Nanobody recognition of a helical surface on tubulin-specific chaperone A

Tubulin-specific chaperone A is a small helical protein that assists the folding of β-tubulin. The target here came from the truffle family, Tuberaceae, and its site lay along two helical stretches that mixed glutamates with nonpolar and aromatic side chains. All structures and binding effects described here were computed, and none is an experimental result.

Target sequence: MDRIQTSAQLLAELTQYQQAYKALAKRIETKLGRHEEDARGVRYTAEQIAYRAEMLKHVLEPMYGELHGLGAKVEKMEREFRDLEAAEALLSLRGGSQ

Starting nanobody sequence: DVQLVESGGGLVQPGGSLRLSCAASGRGFSYYSFGWFRQAPGKAREFVVAISPNGRTKDAVSLEGRFTISRDNAKNTVYLQINSLRPEDTAVYYCASRLGYGIPFNTSEGIYQYWGQGTLVTVSS

Here is the predicted structure of the unmutated complex.
């Protein structure tokens, strides 16, 4: 049996994607903060600084890719939610109290 | 982890200009994109303009370029210059931030991680 999709059902799904986005963003922030803290009080050569930056980039690149994908999904779903909510509200007004 | 505080709101005449500030505290300012959103009475909050960590910007097409965002990384501050003010620009203006490097611009308020409390701009006729 096919599901009937409402704005409330879409909002619940959208909320899950928004939470996933923010959780991944927090994980990235944690890695950035750890990288900065590990360097505190340490003198690195220019070569060591470049190496540390490249390793951090390697770890973060796939995470930023995933974050971009989640962001695009959220943006699309937010547009869809607004459209569906407006259509449902308009239908409710035309149909009277329900 | 990041706190944002807007300032500079007030009463202005139509046709006037106003500059809003958003002071960011916390670590990692240089990693964030910043955006300005606004909410007029009785309306949903809407995207105004955003700026990436490297200074690229995107604005809402409907605002016809009247809103210019900038950032000062040395002061951890973001600015919104509003020109040719109209009564319909009356709203609470919010500063918001999200991780920005390597991520295309996105106008969705739902992915912005940190928000200020807002500053009121009133344009009286």
């Amino acid at each position: 049996m096919d599901r009937i999709q409402t704005s409330a059902q879409l909002l619940a799904e959208l909320t899950q994607y928004q939470q996933a986005y923010k959780a991944l963003a927090k994980r990235i922030e944690t890695k950035l903060g750890r990288h900065e803290e590990d360097a505190r009080g340490v003198r690195y050569t220019a070569e060591q600084i470049a190496y540390r930056a490249e390793m951090l980039k390697h770890v973060l690149e796939p995470m930023y890719g995933e974050l971009h994908g989640l962001g695009a999904k959220v943006e699309k779903m937010e547009r869809e939610f607004r459209d569906l909510e407006a259509a449902e509200a308009l239908l409710s007004l035309r149909g009277g109290s329900q | 982890d990041v706190q944002l505080v807007e300032s500079g709101g007030g009463l202005v005449q139509p046709g006037g200009s106003l500059r809003l500030s958003c002071a960011a505290s916390g670590r990692g300012f240089s990693y964030y994109s910043f955006g300005w959103f606004r909410q007029a009475p009785g309306k949903a909050r809407e995207f105004v303009v955003a700026i990436s960590p490297n200074g690229r910007t995107k604005d809402a097409v409907s605002l016809e370029g009247r809103f210019t965002i900038s950032r000062d990384n040395a002061k951890n501050t973001v600015y919104l210059q509003i020109n040719s003010l109209r009564p319909e620009d009356t709203a609470v203006y919010y500063c918001a931030s999200r991780l920005g490097y390597g991520i295309p611009f996105n106008t969705s308020e739902g992915i912005y991680q940190y928000w200020g409390q807002g500053t009121l701009v009133t344009v009286s006729s």

Residues are numbered sequentially along each chain, without an antibody scheme. At the start, binder L99 in CDR3 rested on target A25, I28 and E29, while binder Y32, Q113 and Y114 hydrogen-bonded to that same glutamate. Binder N106, S108 and G110 reached the region from target G71 to E78. Each mutant was made from the working design, initially this nanobody, and displaced it only by coming out ahead.

P104A+E109R, both in CDR3, left predicted affinity about the same. The alanine gave up the proline's contact with target H68, and position 109 only grazed target E78 with either charge. Neither position appeared decisive.

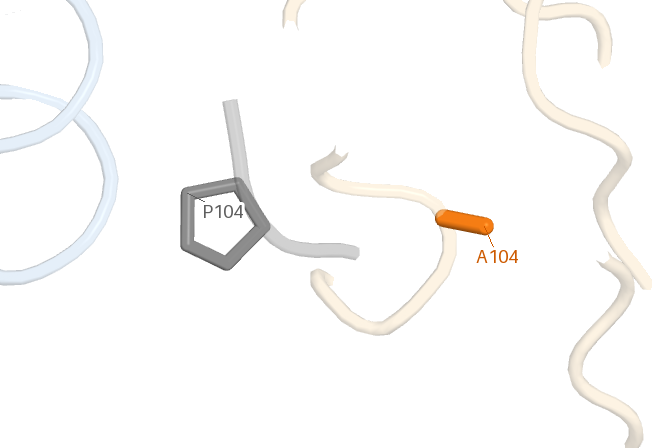
P104A, with the old binder overlaid on the new pose and no target residue near enough to draw; close-ups show old side chains gray, new ones orange and target residues blue. Only one of the repeated predictions is pictured each time, with dashes for its possible hydrogen bonds; some don't hold up in repeat predictions, and the text doesn't count them.

With L99A+S108L, predicted affinity fell sharply, and no reliable binding pose emerged. Alanine would fill less of the patch at target A25, I28 and E29, and leucine could not repeat the serine's hydrogen bond to target E78. Either loss may have mattered.

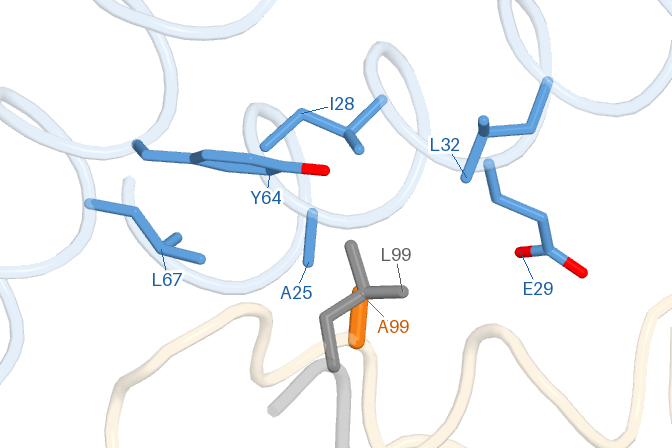
L99A beside target A25, I28, E29, L32 and Y64.

Y31E+N106H came out far behind in the prediction, with the binder's placement uncertain. In CDR1, a carboxylate replaced a ring that had lain against target L32, plausibly a poor exchange beside a nonpolar residue. Histidine may also have disturbed the asparagine's hydrogen bond to the backbone of target G71.

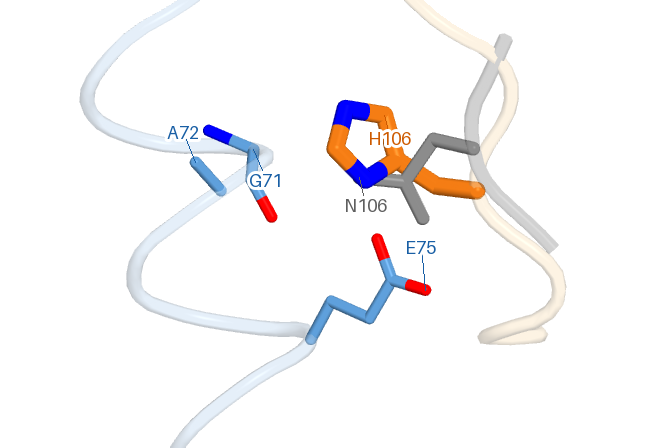
N106H near target G71, A72 and E75.

Predicted affinity was much lower for R27Y+L99W+Y114T, which also lacked a dependable pose. The replacements removed the arginine that paired with target E36 and E37 and the tyrosine that bonded to target E29. Tryptophan may additionally have been too large for the leucine's place.

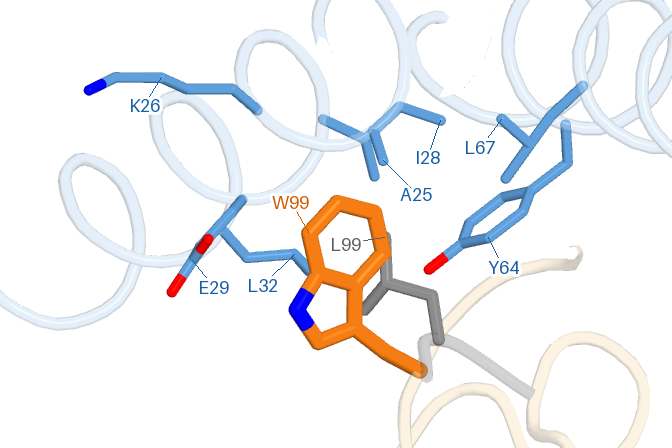
L99W among target A25, I28, E29, L32 and Y64.

Y31H+L99V made little difference to predicted affinity. Histidine kept the contact with target L32, while valine held on to target I28 and E29 and exchanged A25 for Y64. A different ring and a shorter branched side chain thus seemed acceptable.

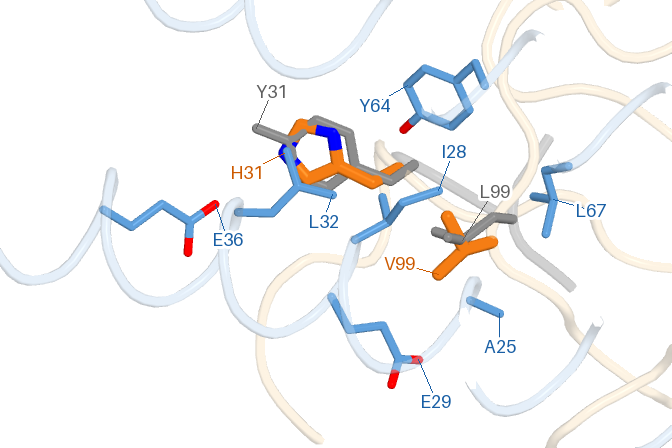
L99V and Y31H with target A25, I28, E29, L32, E36 and Y64.

R98Y+L99V+S108A likewise came out level in the prediction. Binder position 98 stayed at the fringe of target Y21, and the valine touched target A25 and E29. Alanine traded the serine's hydrogen bond for close contact with target V74, E75 and E78, suggesting that this bond was dispensable.

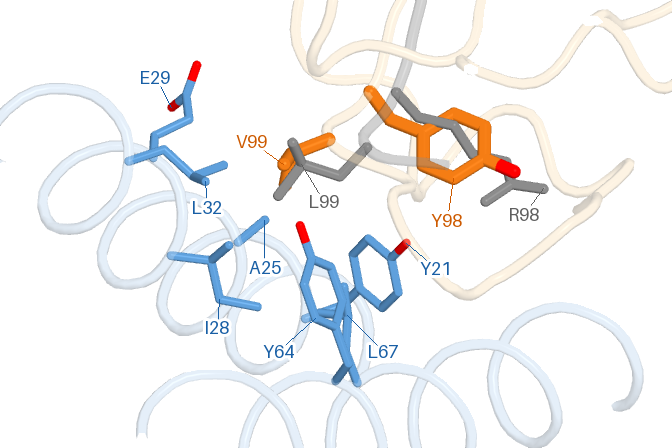
L99V and R98Y with target Y21, A25, I28 and E29.

For Y31D+Y101L+N106D, predicted affinity dropped steeply and the complex could not be modelled with confidence. Binder Y101 had only brushed target Y64. The aspartates were the likelier liabilities, one replacing the ring on target L32 and the other bringing negative charge toward target E75.

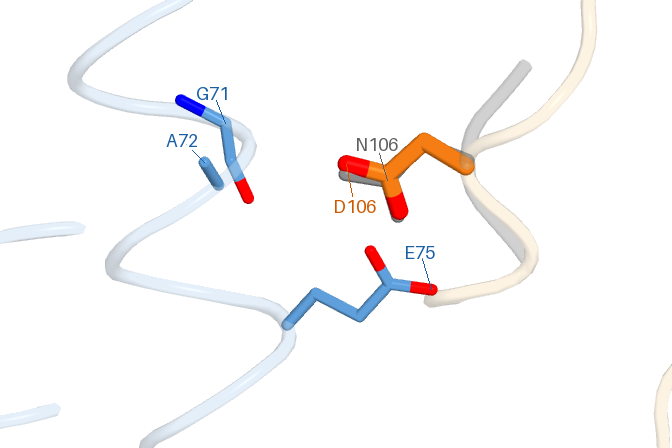
N106D, overlaid on the earlier design's pose, near target G71, A72 and E75.

R27K+L99Y+G110Y finished far behind in the prediction. Tyrosine 99 touched target I28 and L32 and hydrogen-bonded to Y64, while tyrosine 110 reached target L14, Q18 and E78 but lost the glycine's backbone bond. The lysine lost the salt bridges to target E36 and E37 and sat near the like charge of target R40, a cost the new ring contacts may have failed to offset.

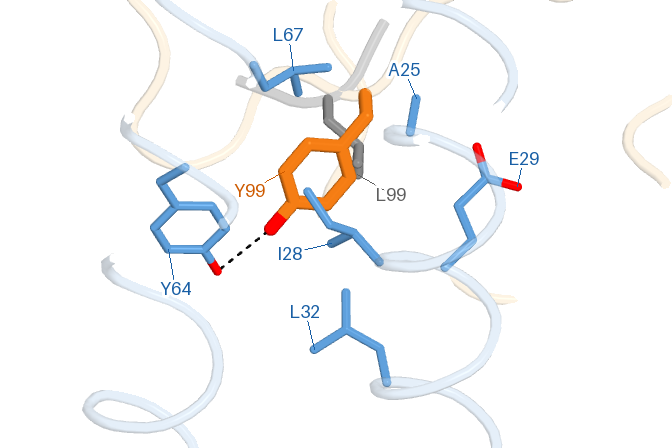
L99Y among target A25, I28, E29, L32 and Y64.

With Y101R+G110R, predicted affinity rose, and this mutant became the working design. Where glycine had offered only a backbone bond, binder R110 lay across target L14 and V74, hydrogen-bonded to Q18 and formed a salt bridge with E78. Binder R101 settled against target Y64. Arginine's long stem and charged tip appeared to suit this partly nonpolar, partly acidic surface, although the two contributions were not separated.

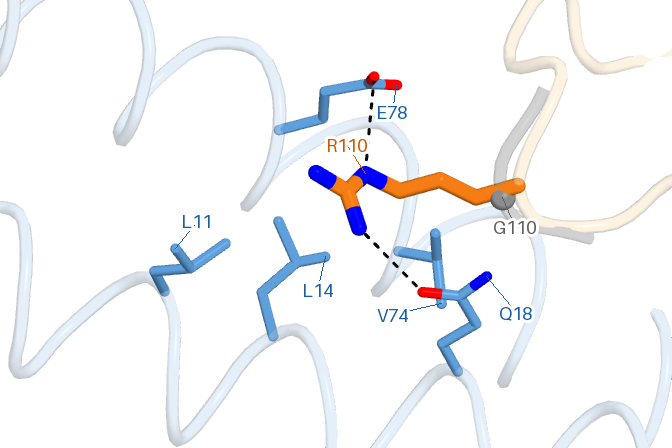
G110R with target L11, L14, Q18, V74 and E78.

R27K+R101M lowered predicted affinity greatly and left the pose unresolved. One arginine had paired with target E36 and the other had leaned on target Y64. Lysine kept the charge at 27, so the loss might reflect arginine's broader hydrogen bonding there, the missing charge at 101, or both.

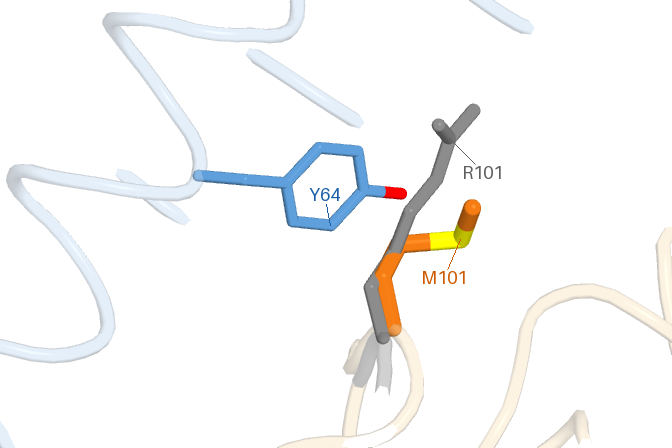
R101M, overlaid on the earlier design's pose, beside target Y64.

Predicted affinity fell a long way with R98Q+F105L+Y114N. Binder positions 98 and 105 had been marginal to the interface, whereas Y114 had both rested on and hydrogen-bonded to target E29. The shorter asparagine made no lasting contact, the most visible explanation, though changes in loop shape could also have contributed.

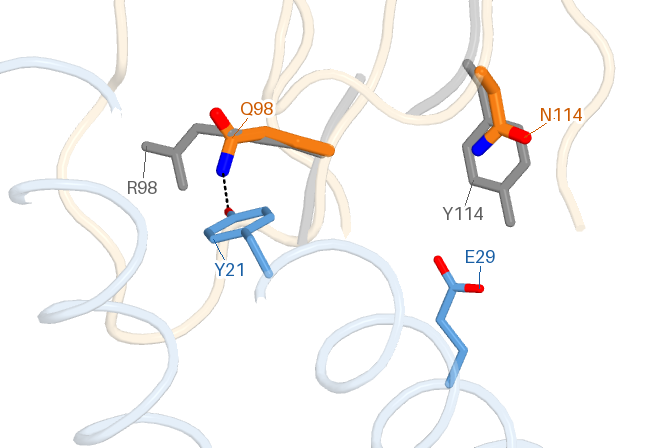
Y114N and R98Q with target Y21 and E29.

F105L+R110G came out behind in the prediction. Restoring glycine erased the arginine's network with target L14, Q18, V74 and E78, and leucine lost the phenylalanine's faint contact with target E75. This supported a role for binder R110, with F105L as a confounding change.

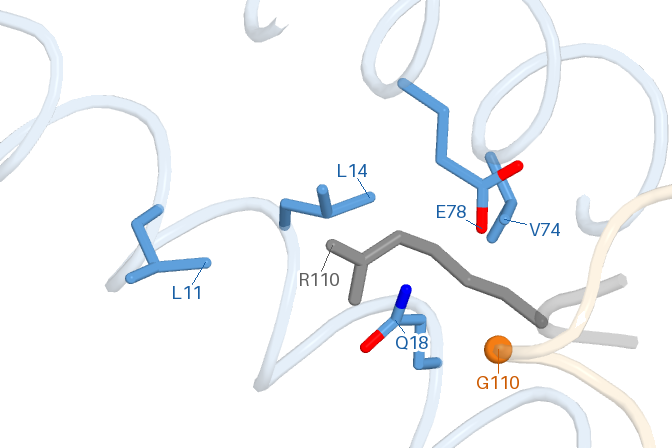
R110G with target L11, L14, Q18, V74 and E78.

Predicted affinity was higher for G28L+G100S+I111L, and all three replacements were carried forward. Leucine 28 gave CDR1 a new nonpolar contact with target L32. Leucine 111 kept the isoleucine's hold on target Y21 and V74 and extended it to G71 and E75, while position 100 still only skimmed target Y64. Better surface coverage plausibly outweighed the loss of the salt bridge between binder R27 and target E36.

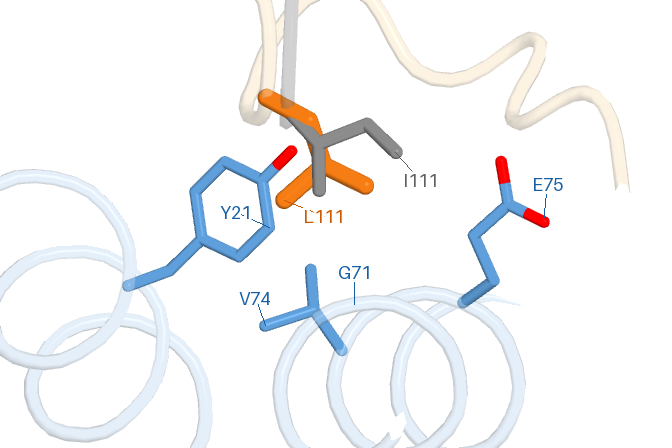
I111L with target Y21, G71, V74 and E75.

L99V+N106R came out ahead in the prediction and became the working design. The asparagine had hydrogen-bonded to target E75; arginine formed a salt bridge there, lay over target G71 and bonded to both the side chain and backbone of target H68. Valine kept target A25, I28 and E29 but released Y64. Since L99V had appeared in two neutral mutants, the arginine was the more probable source of the gain.

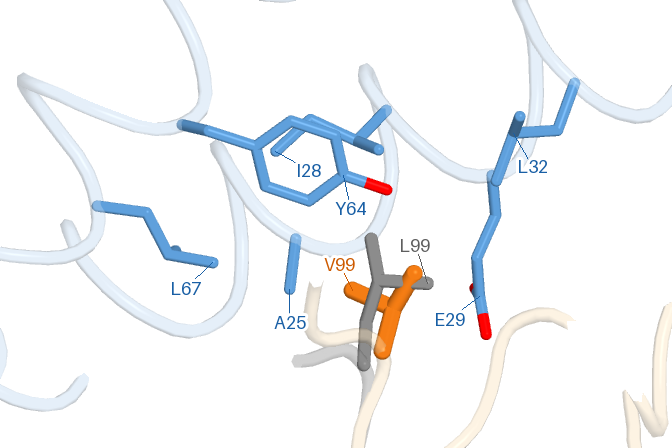
L99V among target A25, I28, E29, L32 and Y64.

With Y32F+Q113Y, predicted affinity hardly moved. Phenylalanine stayed against target E29 but lost the hydrogen bond. Tyrosine 113 preserved the glutamine's bond to that residue and spread from target A25 onto Y21, K22 and K26. The gain and loss may have cancelled, or both may have been small.

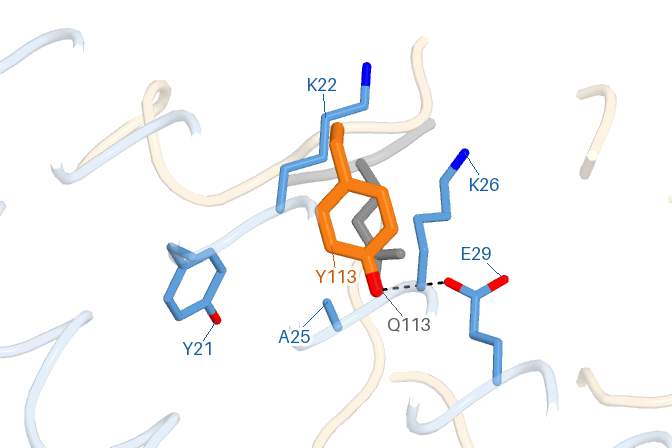
Q113Y with target Y21, K22, A25, K26 and E29.

V99S+R106H brought a large fall in predicted affinity, and no convincing pose was found. Serine put a small polar group where valine had covered target A25 and I28. Histidine, shorter than arginine and mostly uncharged, was unlikely to bridge target H68 and E75 in the same way.

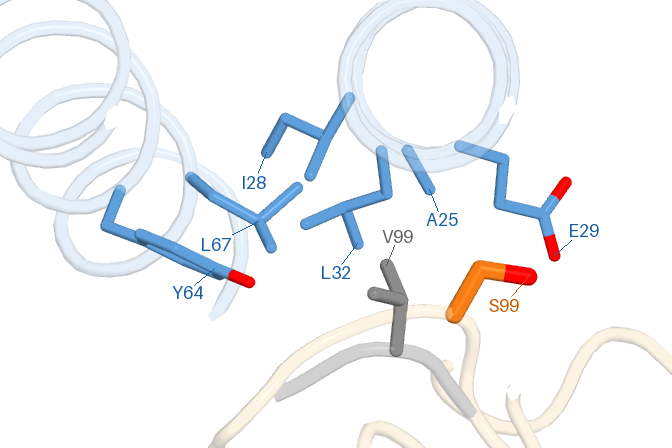
V99S, overlaid on the earlier design's pose, near target A25, I28 and E29.

Predicted affinity was far lower with R106S+L111N. Serine still hydrogen-bonded to target E75 but lost the salt bridge and the bonds to target H68. Asparagine bonded to target Y21, G71 and E75 yet gave up the leucine's contact with V74. New hydrogen bonds apparently could not make up for lost charge pairing and nonpolar burial.

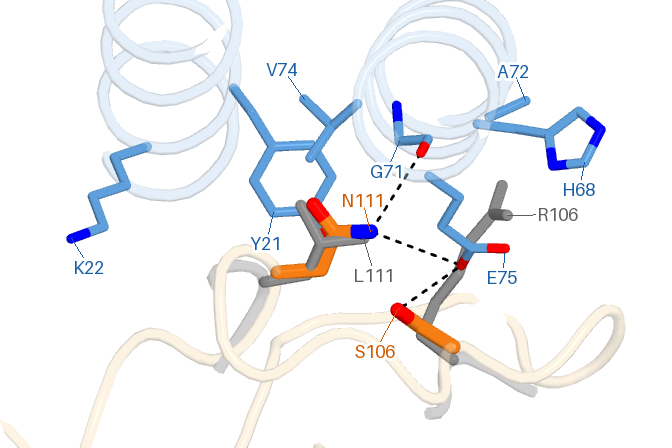
L111N and R106S with target Y21, H68, G71, V74 and E75.

Y32M+L111K+Y114H fell far behind in the prediction, without a trustworthy pose. Two tyrosines that had bonded to target E29 were removed together. Lysine also introduced a charge where leucine had nestled against target Y21 and V74, which would be costly if buried.

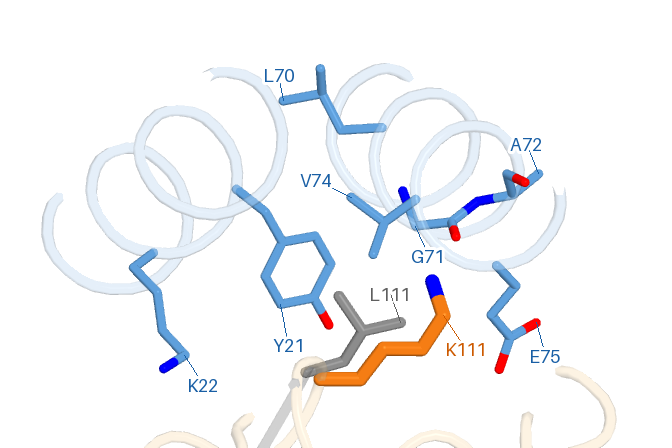
L111K, overlaid on the earlier design's pose, among target Y21, G71, V74 and E75.

With Y31K+Y112Q, predicted affinity dropped heavily and the binding geometry was uncertain. Binder Y31 had covered target L32 and hydrogen-bonded to E36, and a possible charge pair with that glutamate may have been a poor substitute for the ring. Binder Y112 had scarcely reached target K22, so the contacts did not explain any part it played.

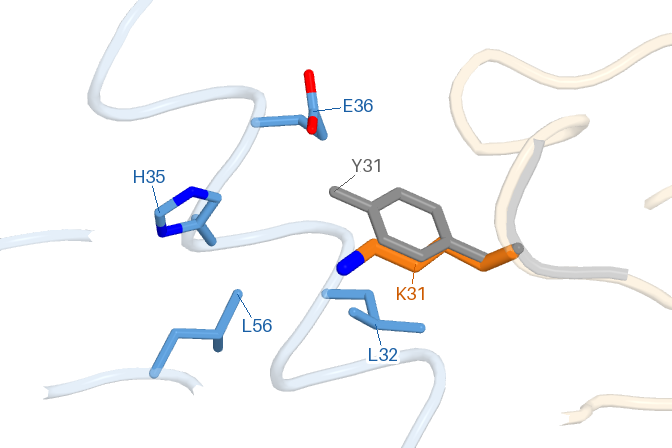
Y31K, overlaid on the earlier design's pose, near target L32, H35 and E36.

The best design overall carried G28L+L99V+G100S+Y101R+N106R+G110R+I111L. Its predicted affinity was much higher than that of the starting nanobody, and its interface was modelled with confidence. In this complex, binder R101 also formed a salt bridge with target E61, and binder R27 paired with target E37.

Final nanobody sequence: DVQLVESGGGLVQPGGSLRLSCAASGRLFSYYSFGWFRQAPGKAREFVVAISPNGRTKDAVSLEGRFTISRDNAKNTVYLQINSLRPEDTAVYYCASRVSRGIPFRTSERLYQYWGQGTLVTVSS

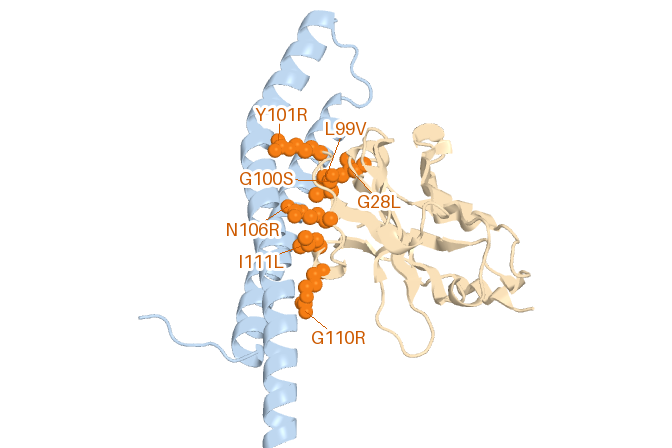
The whole final complex, with the target pale blue, the binder pale orange and side chains that differ from the start as orange spheres.

The predictions favored a binder that met this target's glutamates with arginines and covered the nonpolar surface between them. Arginines at binder positions 101, 106 and 110 paired with target E61, E75 and E78 while also lying along the helices, and R27 was best retained. Medium-sized aliphatic side chains suited the nonpolar patches: leucine at 28 against target L32, valine or leucine at 99 against target A25 and I28, and leucine at 111 against target Y21 and V74. A ring at 31 and hydrogen-bond donors around target E29, particularly binder Y114, completed the interface.

Because replacements came in groups, the warnings applied to combinations more firmly than to single residues. The predictions disfavored mutants with a charged residue at binder position 31, a very small or aromatic one at 99, aspartate, histidine or serine at 106, a polar or charged one at 111, or a smaller substitute for Y114.